Researcher: The target is a polymerase beta nucleotidyltransferase domain-containing protein from the PVC group: MVKFVTERENEILQGVIKILKKDLAPRRIILFGSRAKGKFQKGSDFDFAVDLKKPDFNIERKIKEKIEAISGLYGVDVVYLKSVDEGFRKIVQKTGKVIYER
The starting antibody Fv, numbered sequentially along each chain, is: VH: QVQLQQWGAGLLKPSETLSLTCGVYGESVSESLWSWVRQPPGKRLEWIGEIFDNVTINYHPSLKSRVTISLDMSKNQFSLNLTSVTAADTAVYFCARPYNPLDPGPAPWGQGTLVTVSS VL: DIQMTQSPSFVSASVGDRVTITCRASQGVFKNLAWYQQKPGKAPKLVIYAASRLQSGVPSRFSGSGSGTEFTLTISSLQPEDFATYYCQHYLFYWSFGQGTKLEIK

Folding the sequences together gives this model.
Amino acid sequence: MVKFVTERENEILQGVIKILKKDLAPRRIILFGSRAKGKFQKGSDFDFAVDLKKPDFNIERKIKEKIEAISGLYGVDVVYLKSVDEGFRKIVQKTGKVIYER
Amino acid sequence: QVQLQQWGAGLLKPSETLSLTCGVYGESVSESLWSWVRQPPGKRLEWIGEIFDNVTINYHPSLKSRVTISLDMSKNQFSLNLTSVTAADTAVYFCARPYNPLDPGPAPWGQGTLVTVSS
Amino acid sequence: DIQMTQSPSFVSASVGDRVTITCRASQGVFKNLAWYQQKPGKAPKLVIYAASRLQSGVPSRFSGSGSGTEFTLTISSLQPEDFATYYCQHYLFYWSFGQGTKLEIK
Repeated sequence: MVKFVTERENEILQGVIKILKKDLAPRRIILFGSRAKGKFQKGSDFDFAVDLKKPDFNIERKIKEKIEAISGLYGVDVVYLKSVDEGFRKIVQKTGKVIYER
Repeated sequence: QVQLQQWGAGLLKPSETLSLTCGVYGESVSESLWSWVRQPPGKRLEWIGEIFDNVTINYHPSLKSRVTISLDMSKNQFSLNLTSVTAADTAVYFCARPYNPLDPGPAPWGQGTLVTVSS
Repeated sequence: DIQMTQSPSFVSASVGDRVTITCRASQGVFKNLAWYQQKPGKAPKLVIYAASRLQSGVPSRFSGSGSGTEFTLTISSLQPEDFATYYCQHYLFYWSFGQGTKLEIK
């Protein structure tokens, strides 16, 4: 019905933030997309963005593996804003929510 | 400087449709996220919904079945329609450009429109 | 829904006093928390955003702190123009506003 962050969803949010901070050291981590409906959409994706260029393949792969280890049924995507087209970057910047800023 | 001016009918009968318009000055309506918020007399502010460039439209779940927010690019305006009004919809309605930490700038609100639904 | 609860509901204070208003979120909102000032018959005016950042044009006697679920707004030395109702608001997912704190002159 209304937006609600479950204990499990909070664990995923905090865990992904920790991984991204350690491995990428971003100035900001942004949550975006249609992630708004809580557990009625159990297993729905979390969409994170960082204001960085995409790292090399090996770093990106290791980050994906760490995130998958904690996300369970939830899909998690990480987007690198300096490596996406301008139209998509604008949508994320205008509609996203900052969940970490150093 | 971005400024918001709003207008629309302020007195409605039950079952009518509330229709308000917000004119945007100093920025293209397609460039920012825009919101509608209301405040019943003596009560807290209630978020109604938001729109960005017709790409993102979100409504408060309690109003979703009755509310429509839309953009008019040619007039540089955005609007609120709320169907099937009752006395519970009596409030001052505001349009706003919400603060966005990813796109810093002014966060102006419209001047407010009192909408009264007769009982 | 993330519920916002303010404390106290009313403050009676004198010019020059220090006032602290608290806001509690039923769930963590990170730093997606704003404070608004509203005077009768007027639209709300943004004072603090991102929990602690001062909006342009707002006097430095206003400050905000907190993250997650607990937040404060402090006015270090009240001025006559500060008597108003103050609302906290989260903007993490849907928006939700606190019930307000009315700050009245003693």

Modeller: All structures and binding effects here are computed rather than measured.

Researcher: What does LC N32D, in CDR-L1, do?

Modeller: It is predicted to be strongly deleterious. LC Asn32 hydrogen-bonds to the backbone of target Val98, while the mutant cannot be placed reliably. Aspartate lacks the amide donor, which may explain the loss.

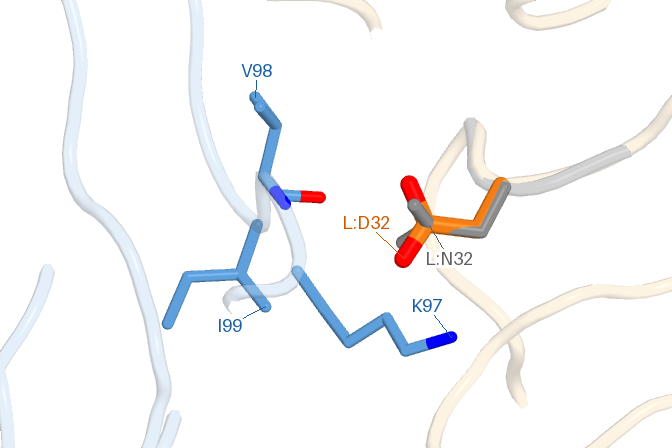
LC N32D (old side chain gray, new orange) is overlaid on the baseline pose near target Lys97, Val98 and Ile99 (blue). Each close-up shows one of several predicted models, with close polar atoms joined by dashes; a bond that most other predictions lack is treated as absent in the text.

Researcher: And LC F30W/Y94Q, in CDR-L1 and CDR-L3?

Modeller: Computed binding goes down. LC Phe30 rests against the target's hydrophobic Leu13, Ile17 and Ile99; tryptophan keeps only Ile99, adding a bond to its backbone. LC Gln94 gives up the tyrosine's contact with target Val2. Either mutation could be responsible.

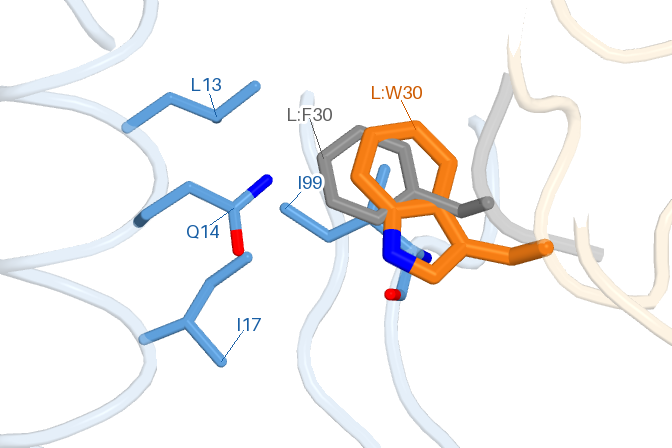
LC F30W is shown with target Leu13, Gln14, Ile17 and Ile99.

Researcher: What about HC D103W, in CDR-H3, with LC F30W?

Modeller: The pair is expected to hurt badly. No dependable pose emerges. Tryptophan cannot form HC Asp103's salt bridge with target Lys94, and the added bulk may fit poorly, but the mutations' effects cannot be separated.

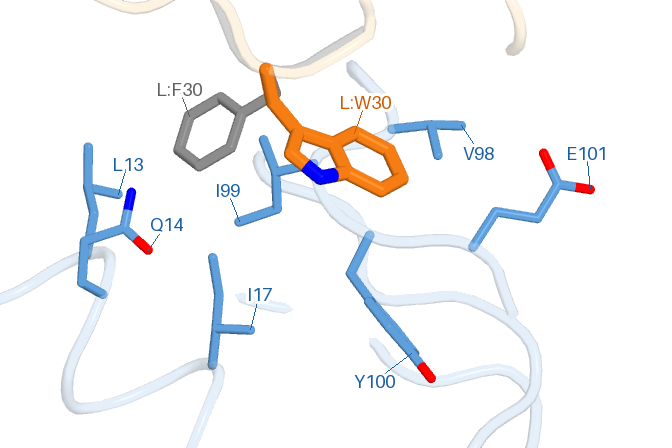
LC F30W is overlaid on the baseline pose near target Leu13, Ile17 and Ile99.

Researcher: How does HC T56Y/P101E, in CDR-H2 and CDR-H3, fare?

Modeller: It is predicted to be beneficial and becomes the baseline. The larger HC Tyr56 keeps target Thr95 and reaches Lys37. HC Glu101 retains target Val98, though it lies near a like charge, the target's own Glu101. LC Leu92 gains a backbone bond to target Lys97. Neither mutation can be credited alone.

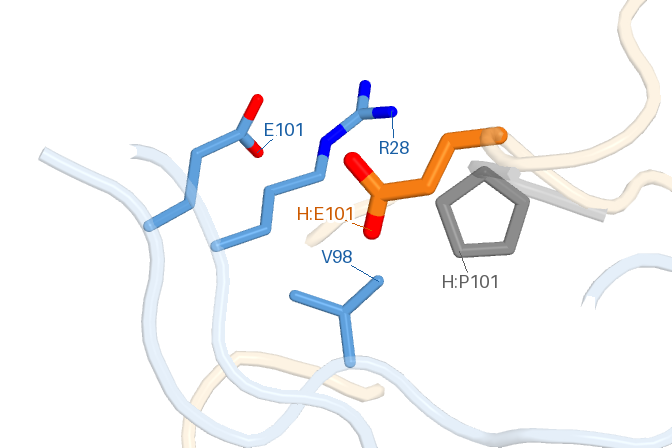
HC P101E is shown with target Arg28, Val98 and Glu101.

Researcher: What does HC G105Q do in CDR-H3?

Modeller: It is predicted to be neutral, so the baseline stays. Neither glycine nor glutamine makes lasting contact with the target.

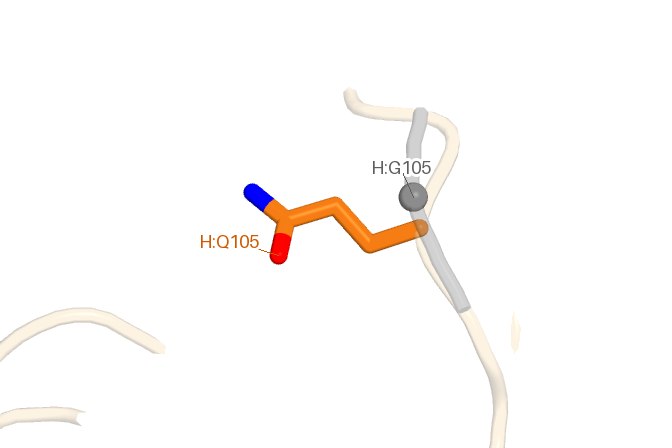
HC G105Q is shown with no target residue close enough to draw.

Researcher: And LC L92K, in CDR-L3?

Modeller: This is predicted to destabilize the complex severely. The backbone bond to target Lys97 disappears, the lysine only grazes Gln14, Lys97 and Ile99, and the antibody shifts. A positive charge probably sits poorly beside another lysine and a hydrophobic isoleucine.

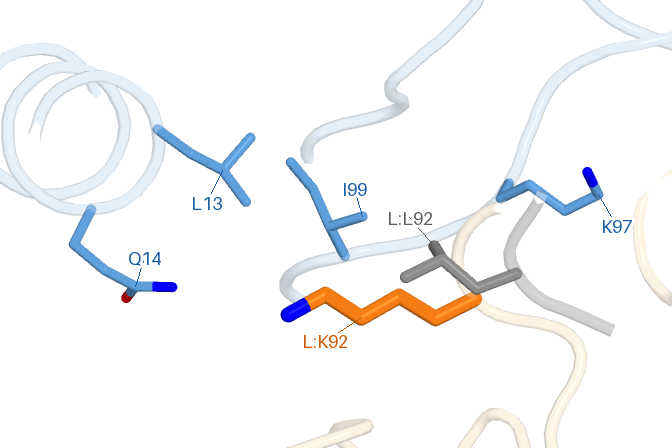
LC L92K is shown with target Leu13, Gln14, Lys97 and Ile99.

Researcher: What happens with HC Y56W and LC F30L?

Modeller: Together they are expected to hurt. HC Trp56 adds target Ala36, but LC Leu30 loses Ile17, and the backbone bonds from LC Tyr91 and Leu92 to target Lys97 vanish. Those losses may outweigh the gain.

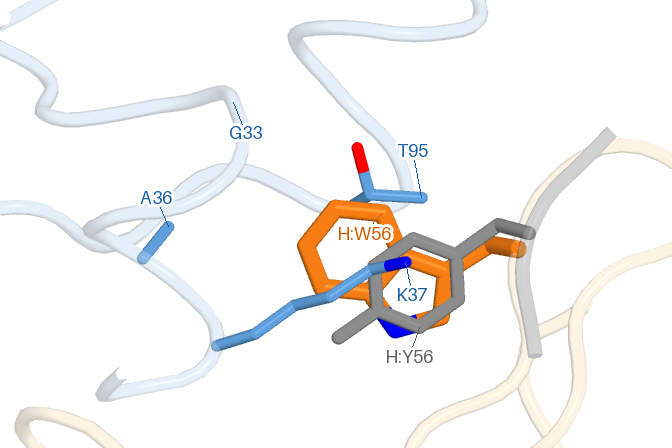
HC Y56W is shown with target Ala36, Lys37 and Thr95.

Researcher: How about LC R53Y/Y91E, in CDR-L2 and CDR-L3?

Modeller: Computed binding is about level, and the baseline stays. LC Tyr53 drops the arginine's salt bridge with target Glu101, along with its proximity to the like-charged Arg28. LC Glu91 replaces a backbone bond to target Lys97 with a salt bridge, and the pose shifts. Gains and losses may cancel.

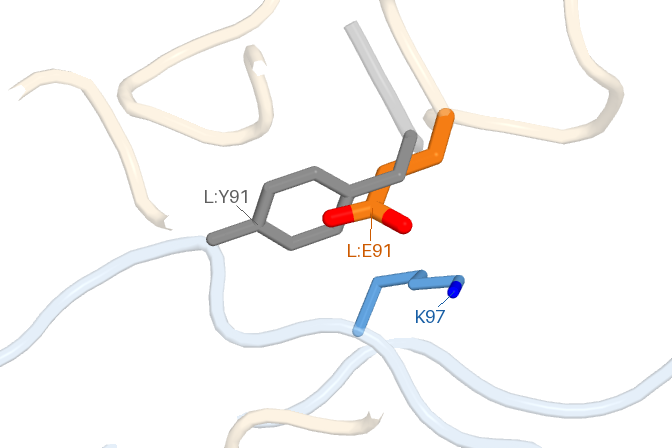
LC Y91E is shown with target Lys97.

Researcher: And LC F30L alone?

Modeller: It is predicted to be neutral and is not kept. Here leucine holds both target Ile17 and Ile99, as phenylalanine does, suggesting that this patch needs a hydrophobic partner but not necessarily a ring.

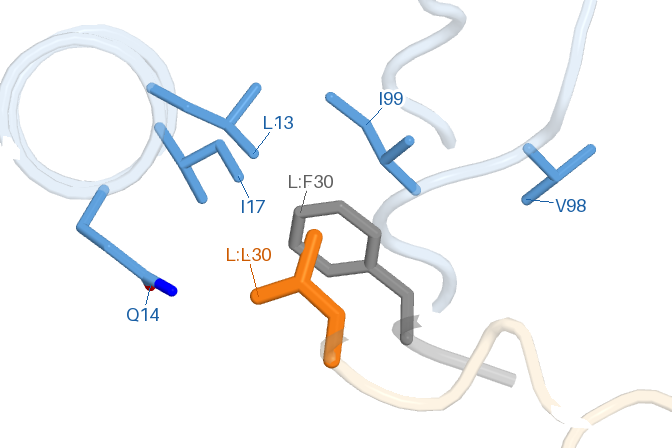
LC F30L is shown with target Leu13, Ile17 and Ile99.

Researcher: What about HC Y56W/D103T?

Modeller: The pair is expected neither to help nor to hurt, so the baseline stands. HC Trp56 again adds target Ala36, while HC Thr103 gives up the salt bridge with Lys94. That bridge appears dispensable, at least alongside this tryptophan.

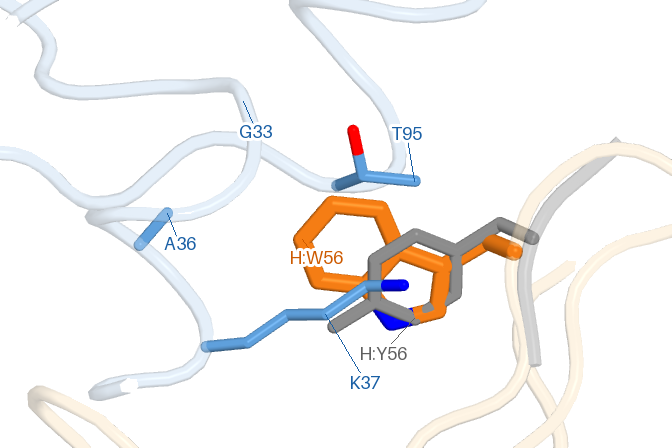
HC Y56W is shown with target Ala36, Lys37 and Thr95.

Researcher: And HC E101V with LC Q27W, in CDR-L1?

Modeller: Computed binding hardly moves, and neither is kept. HC Val101 retains target Val98 and removes the like-charge pairing. LC Trp27 loses the glutamine's bond to the target Val5 backbone but lies against Val5 and Asn10, possibly an even trade.

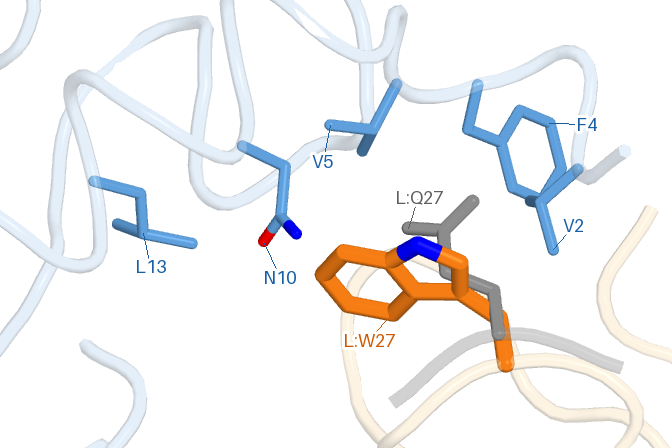
LC Q27W is shown with target Phe4, Val5 and Asn10.

Researcher: What does HC S30E/F52Q, in CDR-H1 and CDR-H2, do?

Modeller: It is predicted to destabilize the complex. HC Phe52 covers target Lys90, Ile91, Lys94 and Thr95, whereas glutamine keeps only Lys94. HC position 30 stays peripheral, and HC Glu31 loses its salt bridge with target Lys90. Losing the ring is a plausible cause, though it is not isolated.

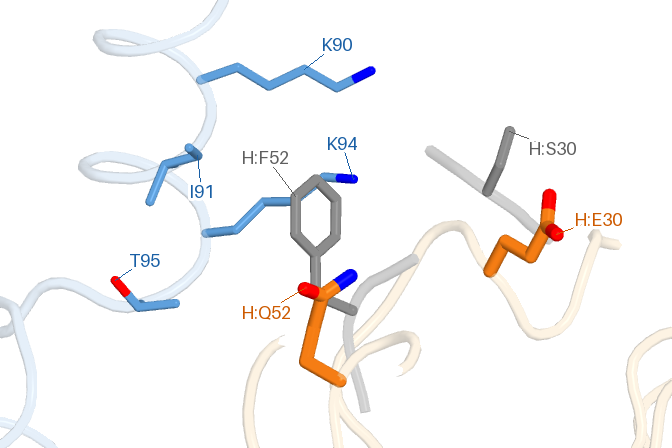
HC S30E/F52Q is shown with target Lys90, Ile91, Lys94 and Thr95.

Researcher: And LC F93W, in CDR-L3?

Modeller: The predicted effect is neutral, leaving the baseline in place. Tryptophan keeps target Val5 and exchanges Arg35, Ala36, Gly38 and Phe40 for Phe4 and Leu31. Either ring seems to find suitable surface.

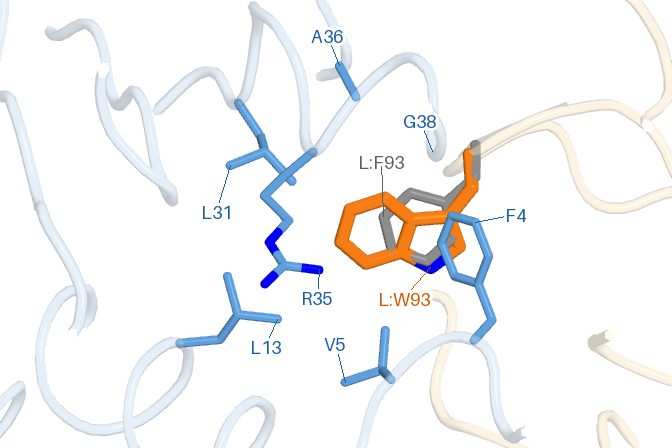
LC F93W is shown with target Phe4, Val5, Leu31 and Arg35.

Researcher: What about LC R53T?

Modeller: Computed binding is essentially unchanged, so arginine stays. Threonine makes no lasting target contact. The arginine's attraction to target Glu101 may be offset by repulsion from Arg28.

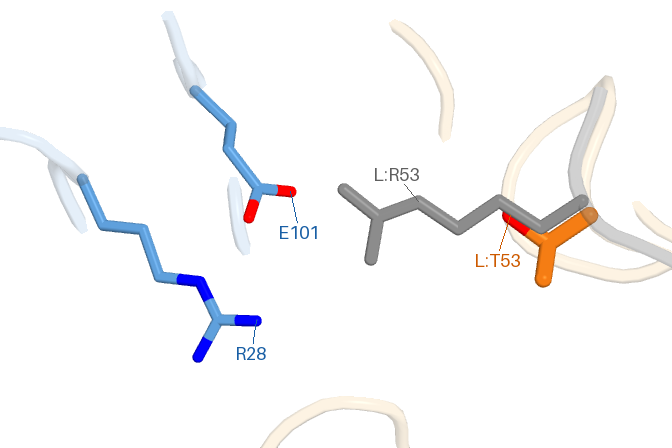
LC R53T is shown with target Arg28 and Glu101.

Researcher: How does HC P98V, in CDR-H3, fare?

Modeller: It is predicted to stabilize the complex and joins the baseline. Neither side chain engages the target steadily. LC Tyr91 now leans on target Lys97, while HC Tyr56 loses Lys37. These contacts do not clearly explain the gain; replacing proline may let the loop settle differently.

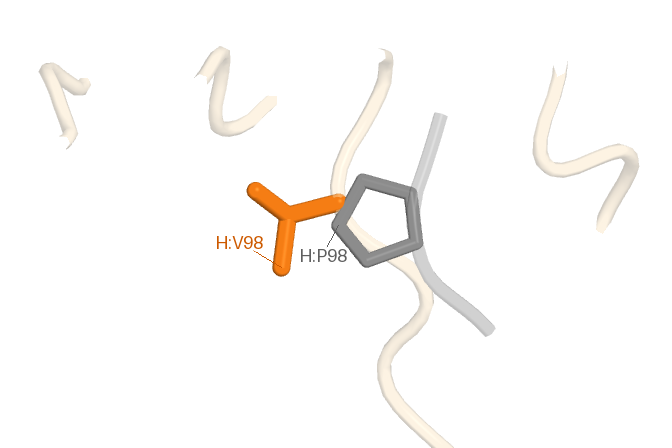
HC P98V is shown with no target residue close enough to draw.

Researcher: And LC F30N?

Modeller: Computed binding goes down sharply. Asparagine stays against target Ile99 and bonds to its backbone, but loses Ile17. The new hydrogen bond seems a poor substitute for hydrophobic coverage.

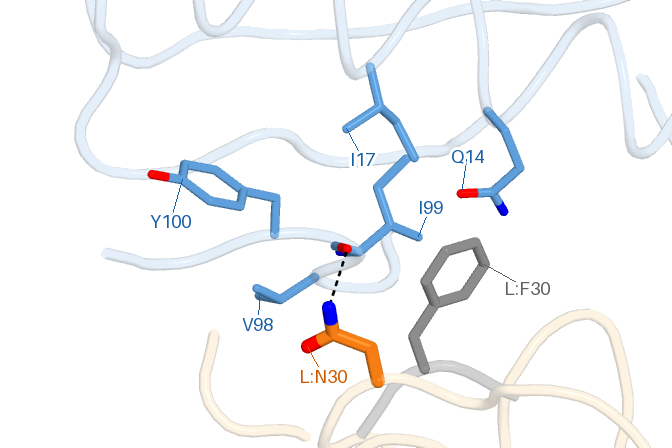
LC F30N is shown with target Gln14, Ile17 and Ile99.

Researcher: Which design is best overall?

Modeller: HC T56Y/P98V/P101E, which is predicted to bind far better than the start, with moderate confidence in its interface: VH: QVQLQQWGAGLLKPSETLSLTCGVYGESVSESLWSWVRQPPGKRLEWIGEIFDNVYINYHPSLKSRVTISLDMSKNQFSLNLTSVTAADTAVYFCARVYNELDPGPAPWGQGTLVTVSS VL: DIQMTQSPSFVSASVGDRVTITCRASQGVFKNLAWYQQKPGKAPKLVIYAASRLQSGVPSRFSGSGSGTEFTLTISSLQPEDFATYYCQHYLFYWSFGQGTKLEIK

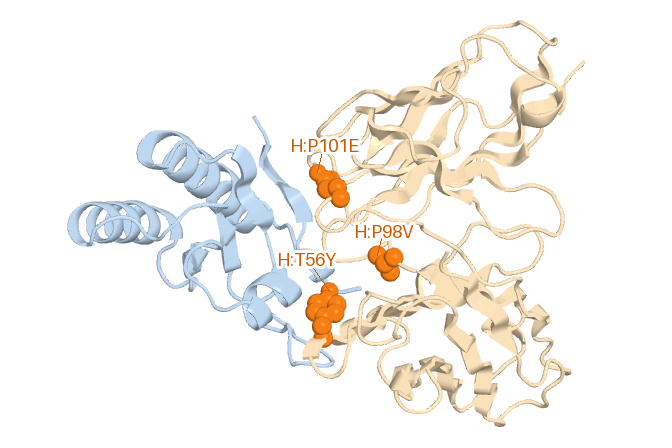
The final complex shows the target in pale blue, the binder in pale orange and the mutated side chains as orange spheres.

Researcher: What does this target want from a binder?

Modeller: Along the target strand from Lys97 to Ile99, the predictions favor a hydrophobic LC residue 30 that reaches both Ile17 and Ile99, an amide at LC 32 for the Val98 backbone, and leucine over lysine at LC 92. Either phenylalanine or tryptophan suits LC 93, beside target Val5.

On the target helix from Lys90 to Thr95, the preferred design keeps a ring at HC 52 and an acid at HC 31, with HC Asn100 and Leu102 engaging the stretch around target Gln93. The predictions also favor valine at HC 98, and HC Tyr56 together with HC Glu101.

They argue against aspartate at LC 32, lysine at LC 92 and asparagine at LC 30. Tryptophan at LC 30 or HC 103 and glutamine at HC 52 are suspect, though seen only in combinations.